# A minibinder at the strand edge of a universal stress protein

The binder covers an exposed β-strand near the C-terminus of a universal stress protein from Haloferacales, along with the flanking loops and a neighboring hydrophobic patch.

The target sequence: MSIQLSQTTNNHELFSRILVIATDDTDVTEAAETGVDVATGYGSSLHALYVVDTAEHWDMVVERREAYGEEAVETVASIGDAHDVSVTKHFRYGNPYKEAKAYIDDHNIELVVAPSPKYTGFDRLVNPTPLADRLSRSVDVPVLVVGPNK

The starting minibinder, 92 residues long: MADDDRGIQIAVLDRRDGGSLRELARRARELERELKEDFGDPADVTVEVVERSPDDPFVIIRLGDTGRIVAEAPASHLADVAELLRRLFPRR

Folding the sequences together gives this model.
């Protein structure tokens, strides 16, 4: 068999499309920096997504989430701009898990980067899992969860 | 705050049955050793193999016990994720 495929396994084909998911109540900065670092290393395009959770909430709560999401997505874009990485910003409404999974599928995302507090397997057995952890169980691409380094 | 001083953590894989899972566990231990060497003394690196289903082994790679970076991926991505992490944390 020829080695034609070996020349296409280089760095430029790995992680070509990277998604940074912004989430409520979590600083996106370290995840954005990680996503930008990966994008510069692999020549990737970077996506920033925030999903406004609209389930069973008052209009004032939705508006606050919109404000948080706009700021978070802009933070990713600003970090990208500082390192000459183009960031596609996207804003969706609905169920955060369903919309994020659809985005990953629709845009052929190859790596997901998410902010999160410290993750422990034991917490999954007792409490609902964070968005990123639930995604990692359902998508076939790597998920990097970047917590505070403190 | 003081640095996290948990030091080197080695994940003990609880799968000791046959076949490809045992080989994946061996590769995971080798990768863990290599990453600890790459990231210097004393890096808090663990590599775990878990099973989502009988045909879908899953790999969790942790750098730092505080959850600084946790990579979760299907085992088929093990080599690519390892290379990604080496790029994020270049050798000293």
């Amino acid at each position: 068999m020829s080695i034609q495929l070996s020349q296409t396994t280089n760095n430029h084909e790995l992680f070509s499309r990277i998604l940074v998911i912004a989430t409520d109540d979590t600083d996106v900065t370290e995840a954005a920096e990680t996503g930008v670092d990966v994008a510069t290393g692999y020549g990737s395009s970077l996506h920033a997504l925030y999903v406004v959770d609209t389930a069973e909430h008052w209009d004032m709560v939705v508006e606050r989430r919109e404000a948080y999401g706009e700021e978070a997505v802009e933070t990713v874009a600003s970090i990208g701009d500082a390192h000459d990485v183009s960031v596609t910003k996207h804003f969706r409404y609905g169920n955060p898990y369903k919309e994020a999974k659809a985005y990953i599928d629709d845009h052929n995302i190859e790596l997901v980067v998410a902010p999160s507090p410290k993750y422990t397997g034991f917490d999954r057995l007792v409490n609902p899992t964070p968005l990123a952890d639930r995604l990692s169980r359902s998508v076939d691409v790597p998920v990097l969860v970047v917590g505070p380094n403190k | 705050m003081a640095d996290d001083d948990r030091g080197i953590q080695i994940a003990v894989l609880d799968r000791r049955d046959g076949g490809s899972l045992r080989e994946l566990a061996r590769r995971a231990r080798e990768l863990e050793r290599e990453l600890k060497e790459d990231f210097g003394d004393p890096a808090d690196v663990t590599v775990e193999v878990v099973e989502r289903s009988p045909d879908d082994p899953f790999v969790i790679i942790r750098l730092g016990d505080t959850g600084r970076i946790v990579a979760e991926a299907p085992a088929s991505h093990l080599a690519d994720v390892a290379e990604l992490l080496r790029r994020l944390f270049p050798r000293r």

The binder's third strand pairs with the backbone of target Val143, Val145 and Gly147, while its third helix lies over target Phe15, Val38 and Tyr42. All structures and binding effects described here are computed, and none is measured experimentally. Each step mutates the parent, meaning the best design so far, and is compared with it.

## The strands and the rim of the helix

Step 1 changes binder Arg6 to Asn and Phe58 to Ala. Arg6 has no stable target contact, and Phe58 grazes target Ser136. The pair is predicted to weaken binding, and the variant has no reliable placement. Removing the aromatic ring may loosen the binder's sheet, but these sparse contacts do not explain the result.

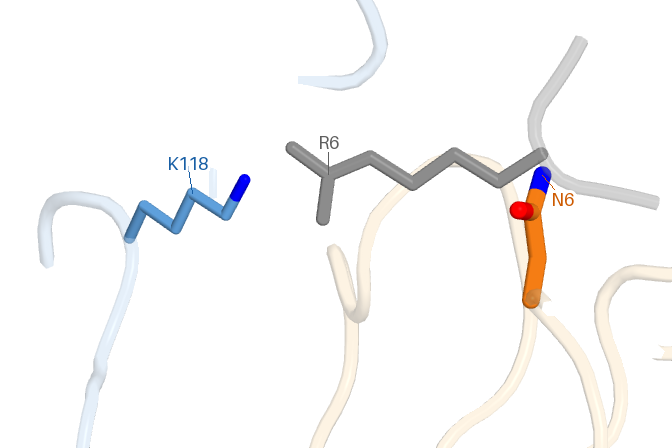
Arg6 to Asn is overlaid on the parent's pose near target Lys118, with the old side chain gray, the new one orange and the target blue. Dashes in these pictures mark polar contacts in a single prediction; the description keeps to bonds found in a majority of the models.

Step 2 combines binder Arg52 to Met and Glu83 to Tyr. Arg52 hydrogen-bonds to the backbone of target Arg137, and Glu83 brushes target Tyr42. The result is a predicted loss, with an uncertain pose. Methionine cannot donate that hydrogen bond, a plausible cause, although Tyr83 may contribute.

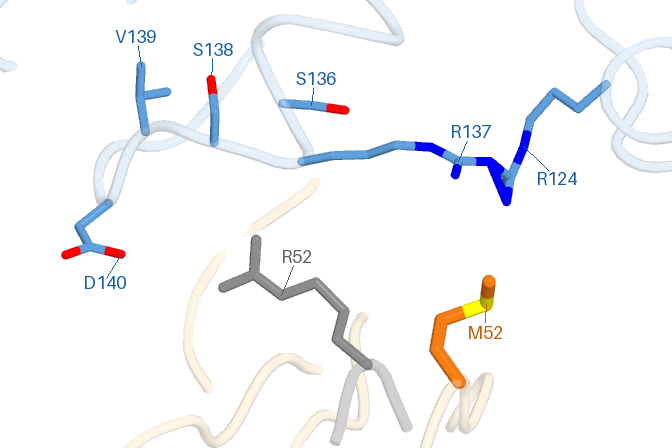
Arg52 to Met is overlaid on the parent's pose beside target Ser136, Arg137 and Asp140.

Step 3 makes binder Phe58 to Ser and Arg68 to Tyr. Phe58 skims target Ser136, while Arg68 pairs with the backbone of target Gly147 and rests against target Asn149. Together they are predicted to diminish binding, and no dependable pose emerges. As in step 1, Phe58 is replaced alongside another residue, so its importance is only suggested.

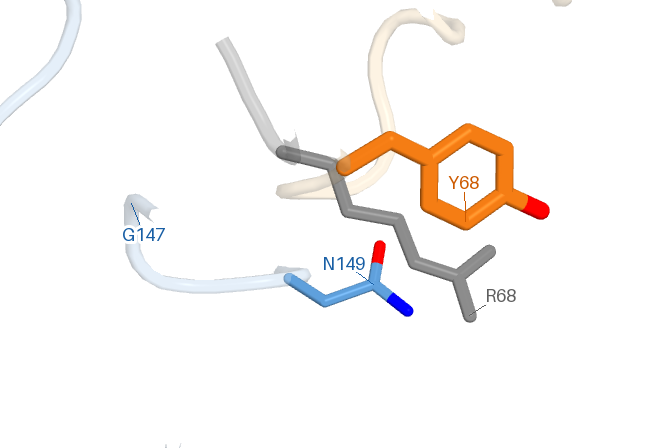
Arg68 to Tyr is overlaid on the parent's pose near target Gly147 and Asn149.

Step 4 changes Asp80 to Leu and Glu83 to Ser on the binder's helix. Asp80 lies against target Leu14, and Glu83 lightly meets target Tyr42. The combination is predicted to be deleterious and leaves the placement in doubt. Leucine would seem to suit a nonpolar neighbor, so the contacts offer no clear explanation.

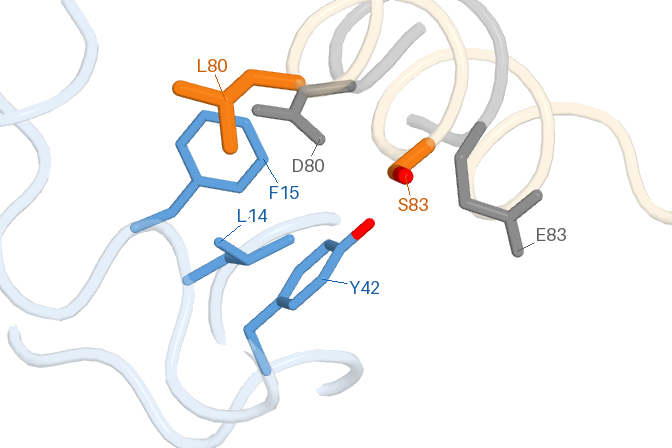
Asp80 to Leu and Glu83 to Ser appear with target Leu14, Phe15 and Tyr42.

## The paired strand and the hydrophobic patch

Step 5 introduces binder Asp65 to Glu and Ile69 to Tyr. Asp65 sits in a loop without a lasting target contact, and Ile69 leans on target Val146. The mutations are predicted to be neutral, so the parent stays. Tyr69 reaches both Leu144 and Val146 of the target, but binder Leu84 loses target Leu144, perhaps trading one contact for another.

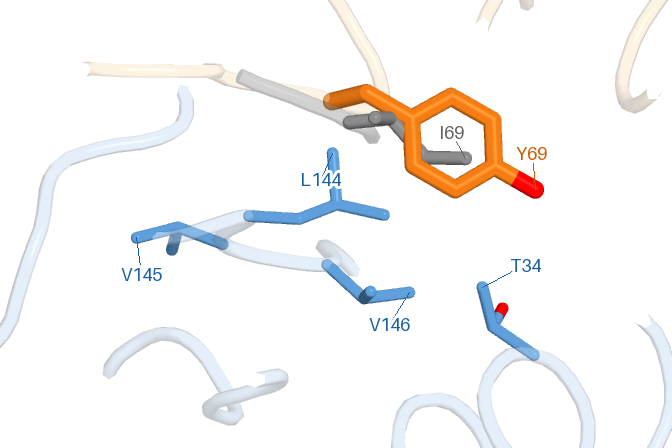
Ile69 to Tyr appears among target Thr34, Leu144, Val145 and Val146.

Step 6 pairs binder Ala71 to Arg with Arg87 to Asn. Ala71 just reaches target Val143 and Leu144, while Arg87 hydrogen-bonds to the backbone of target Gly41 and lies along target Tyr42. A large predicted loss follows, with no trustworthy pose. Arginine may crowd the nonpolar strand contact, and asparagine may be too short to replace Arg87.

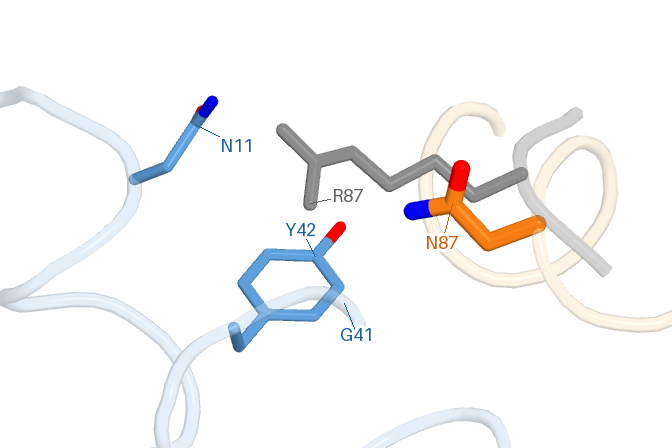
Arg87 to Asn is overlaid on the parent's pose by target Asn11, Gly41 and Tyr42.

Step 7 changes only binder Leu84 to Val. The leucine nestles among target Phe15, Val38, Leu111 and Leu144, and its backbone hydrogen-bonds to target Tyr42. This mutation is predicted to weaken binding, and the pose becomes uncertain. Valine is also hydrophobic, but it is shorter and less suited to a helix, so it probably fills this pocket poorly.

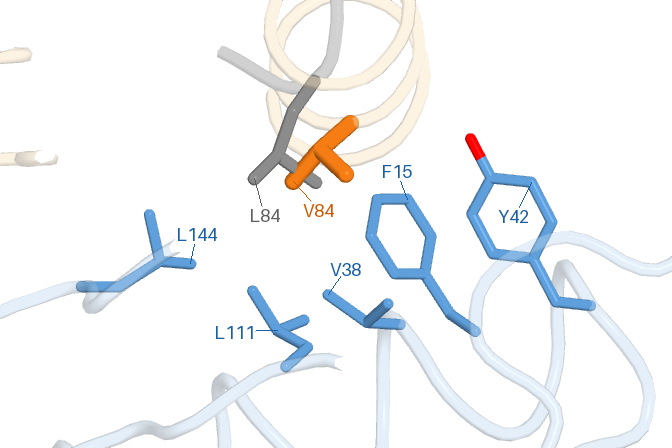
Leu84 to Val appears among target Phe15, Val38, Tyr42, Leu111 and Leu144.

Step 8 makes binder Glu72 to Lys and Leu88 to Met. Glu72 pairs with the backbone of target Val143, hydrogen-bonds to target Ser136 and sits near the like charge of target Asp133. Leu88 covers target Thr34 and Val38. The pair is predicted to be tolerated, without gain, and is not kept. Met88 preserves the packing, while Lys72 forms a salt bridge with target Asp133 but loses the serine hydrogen bond, changes that may cancel.

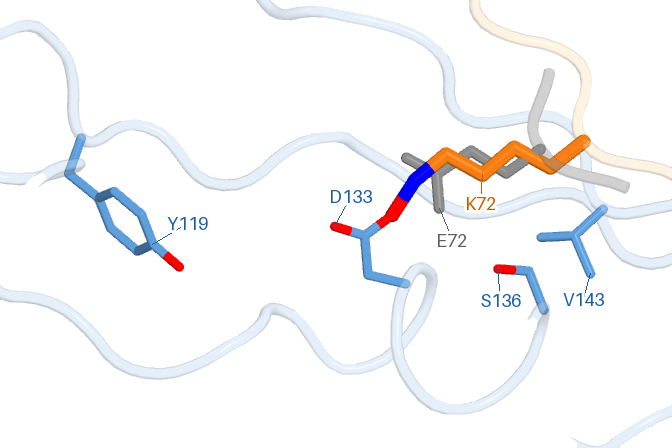
Glu72 to Lys appears with target Tyr119, Asp133, Ser136 and Val143.

## The start of the binder's third helix

Step 9 changes binder Leu31 to Val and His77 to Tyr. Leu31 has no persistent target contact, whereas His77 hydrogen-bonds to the backbone of target Asp140 and touches target Pro142. The mutations are predicted to boost binding greatly, and both enter the parent. Tyr77 gives up the hydrogen bond but spans target Phe15 and Pro142, while binder Leu84 loses target Leu144. Val31 still makes no contact, so the larger ring is the likelier cause, though it is not tested alone.

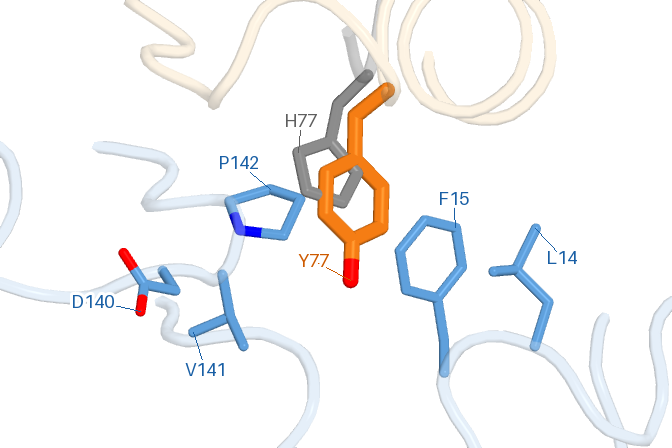
His77 to Tyr appears with target Phe15, Asp140 and Pro142.

Step 10 combines binder Gly67 to Tyr and Tyr77 to Leu. Gly67 has no regular partner on the target, and Tyr77 bridges target Phe15 and Pro142. The pair is predicted to diminish binding. The pose shifts, Tyr67 grazes target Gly147, and Leu77 retains only target Pro142. This fits the idea that reaching target Phe15 matters, although the loop mutation may share the blame.

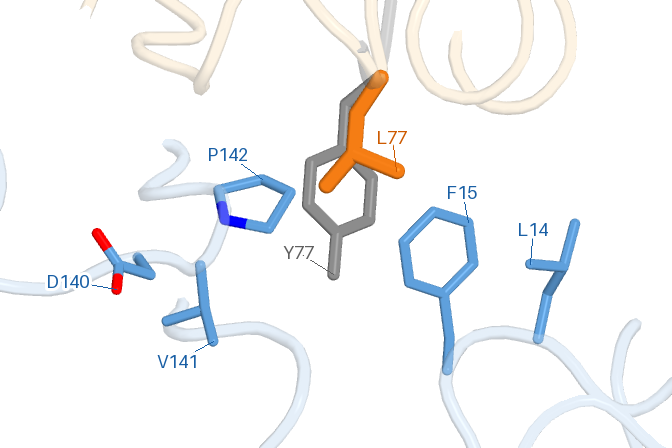
Tyr77 to Leu appears with target Leu14, Phe15 and Pro142.

Step 11 changes binder Ser76 to Arg, at a helix position with no stable target contact. The mutation is predicted to strengthen binding and is carried forward. Arg76 forms a salt bridge with target Asp140 and hydrogen-bonds to its backbone. The gain belongs to this mutation alone, probably because the long, positive side chain reaches an acidic group that serine cannot.

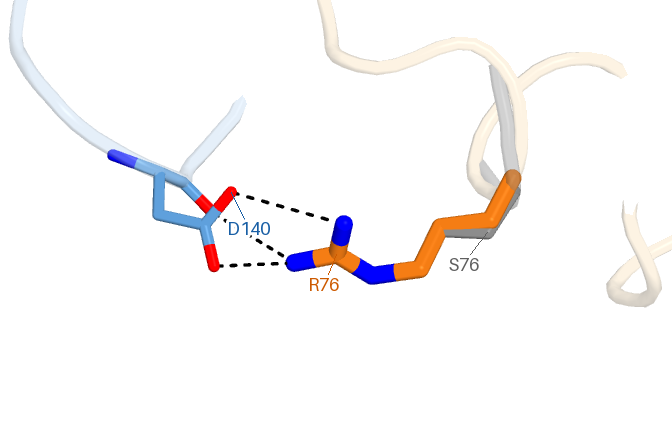
Ser76 to Arg appears beside target Asp140.

## Along the paired strand and its neighbors

Step 12 makes binder Thr66 to Val and Ala73 to Ile. Thr66 brushes target Lys150, and Ala73 sits against target Pro142. The combination is predicted to be severely damaging. Val66 now meets target Arg124, and binder Ile73 and Pro74 both touch target Pro142. However, binder Leu84 loses target Leu111, and binder Leu88 loses target Thr34. Extra bulk at position 73 may lever the helix away from its patch, though neither mutation is isolated.

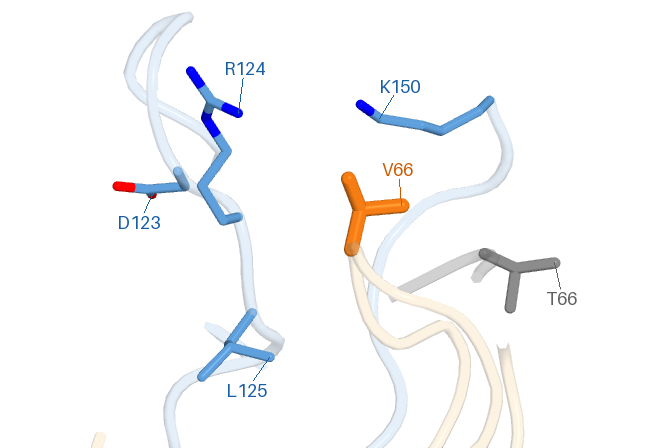
Thr66 to Val appears near target Arg124 and Lys150, with the parent overlaid on the new pose.

Step 13 changes binder Leu84 to Lys and Leu88 to Phe. Leu84 contacts target Phe15, Val38, Tyr42 and Leu111, while Leu88 covers target Thr34, Asp37 and Val38. The predicted loss is large, and the binder cannot be placed reliably. Burying a charge in a nonpolar pocket is probably costly, and phenylalanine may add crowding.

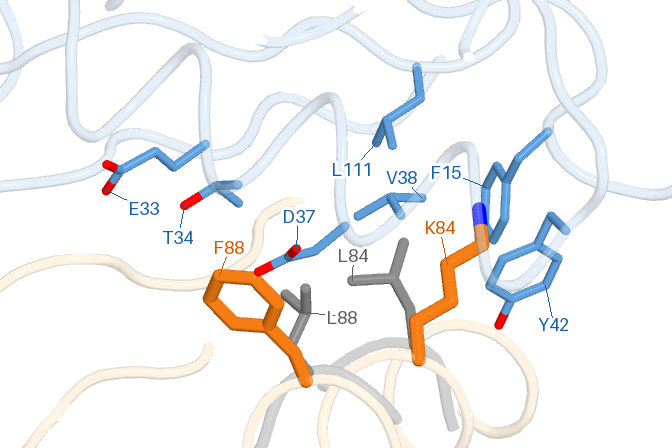
Leu84 to Lys and Leu88 to Phe are overlaid on the parent's pose among target Phe15, Thr34, Val38 and Leu111.

Step 14 pairs binder Asp44 to Gly with Pro74 to Leu. Asp44 has no lasting target contact, and Pro74 rests on target Asp140. The mutations are predicted to weaken binding sharply. The binder adopts a different pose, in which Leu74 only skims target Thr34 and Val38. Proline's rigidity may set the turn from strand to helix, although glycine could also destabilize the first strand.

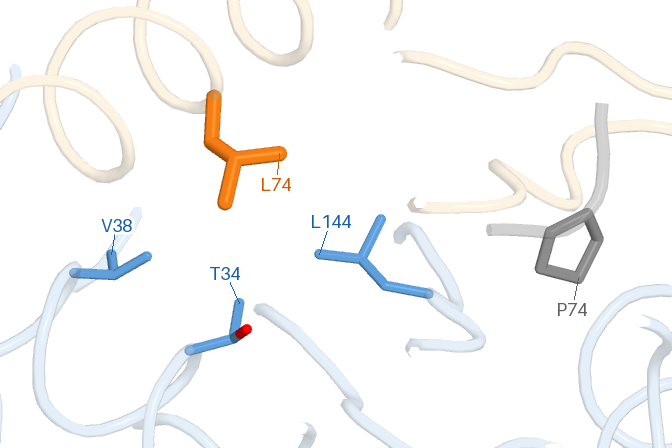
Pro74 to Leu appears near target Thr34, Val38 and Leu144, with the parent overlaid on the new pose.

Step 15 introduces binder Arg15 to Met and Glu72 to Lys. Arg15 makes no regular target contact, and Glu72 still hydrogen-bonds to target Ser136 near target Asp133. The pair is predicted to be neutral and is set aside. Lys72 again exchanges that hydrogen bond for a salt bridge while keeping the backbone pairing, which suggests an even trade.

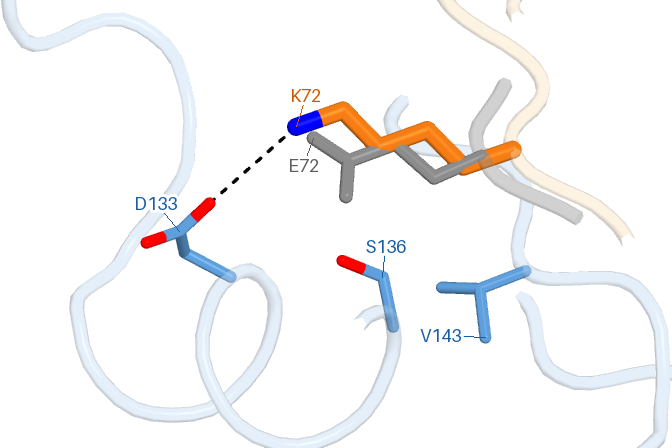
Glu72 to Lys appears with target Asp133, Ser136 and Val143.

## The turns flanking the paired strand

Step 16 changes binder Gly64 to Thr and Gly67 to Ile. Gly64 has no stable target contact, and Gly67 grazes target Gly147 in this parent. The mutations are predicted to be beneficial, and both are kept. Thr64 brushes target Asn149, while Ile67 lightly meets target Glu30, Thr34, Val146, Gly147 and Asn149. Nearby, binder Asp65 gains a backbone hydrogen bond to target Asn149, and binder Arg68 settles against target Val126 and Asn149. Replacing flexible glycines may steady the loop and position these neighbors.

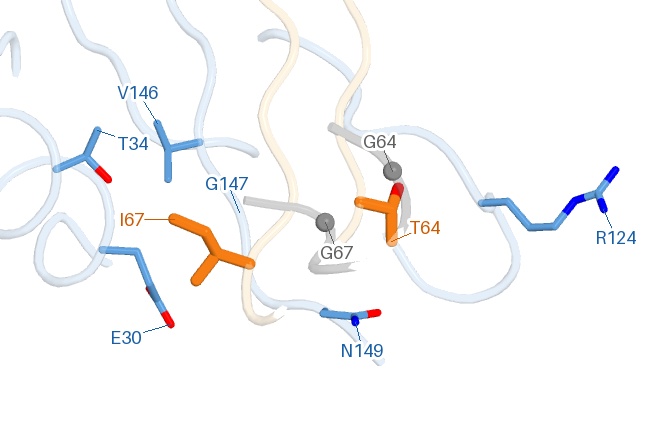
Gly64 to Thr and Gly67 to Ile appear near target Thr34, Gly147 and Asn149, with the parent overlaid on the new pose.

Step 17 makes binder Thr64 to Tyr and Pro74 to Tyr. Thr64 lightly touches target Asn149, and Pro74 lies against target Asp140. The pair is predicted to be strongly deleterious, with no dependable pose. As in step 14, losing the proline may disturb the turn, but a bulky Tyr64 could also disrupt the loop.

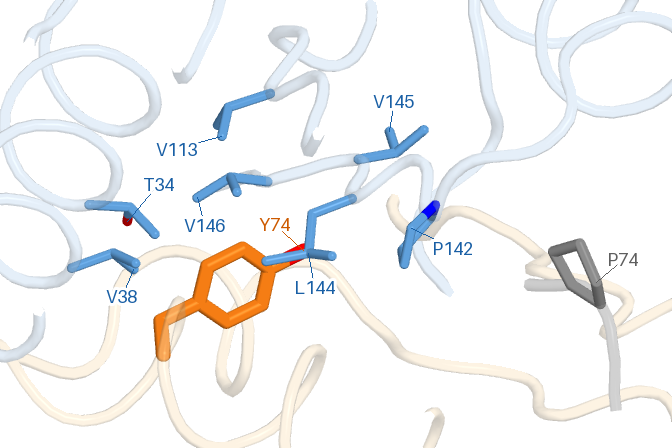
Pro74 to Tyr is overlaid on the parent's pose, with target Thr34, Val38, Pro142 and Leu144.

## The interface as a whole

The best design comes from step 16 and carries Leu31 to Val, Gly64 to Thr, Gly67 to Ile, Ser76 to Arg and His77 to Tyr. It is predicted to bind far better than the starting design, and its interface is modelled with confidence.

Its sequence: MADDDRGIQIAVLDRRDGGSLRELARRAREVERELKEDFGDPADVTVEVVERSPDDPFVIIRLTDTIRIVAEAPARYLADVAELLRRLFPRR

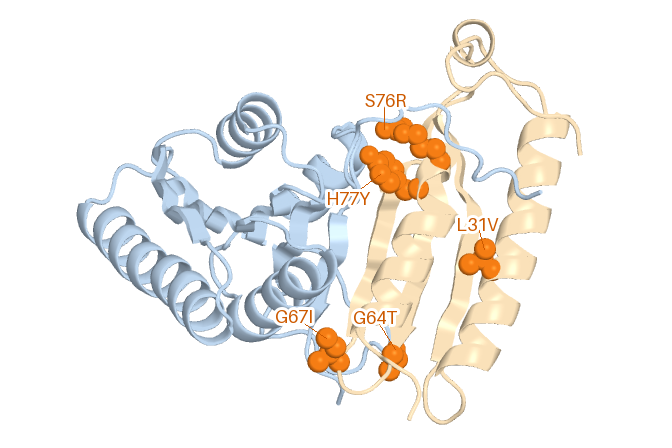
The whole final complex shows the target in pale blue, the binder in pale orange and the side chains that differ from the start as orange spheres.

The predictions favor a binder that pairs with the target's strand through the backbone of positions 68, 70 and 72, and lays a helix over the adjacent hydrophobic patch. On that helix, they favor leucine at 84 to fill the pocket, tyrosine at 77 to span target Phe15 and Pro142, and arginine at 76 to meet target Asp140. Binder position 88 accepts leucine or methionine, 69 accepts isoleucine or tyrosine, and 72 accepts glutamate or lysine.

More tentatively, because the evidence comes from paired mutations, they favor binder Thr64 with Ile67, small residues at 71 and 73, proline at 74, and arginines at 52 and 87 that hydrogen-bond to the target's backbone. They argue against shortening Leu84 or putting a charge in its place, adding bulk where the strand turns into the helix, and replacing Phe58 or the acidic pair at 80 and 83.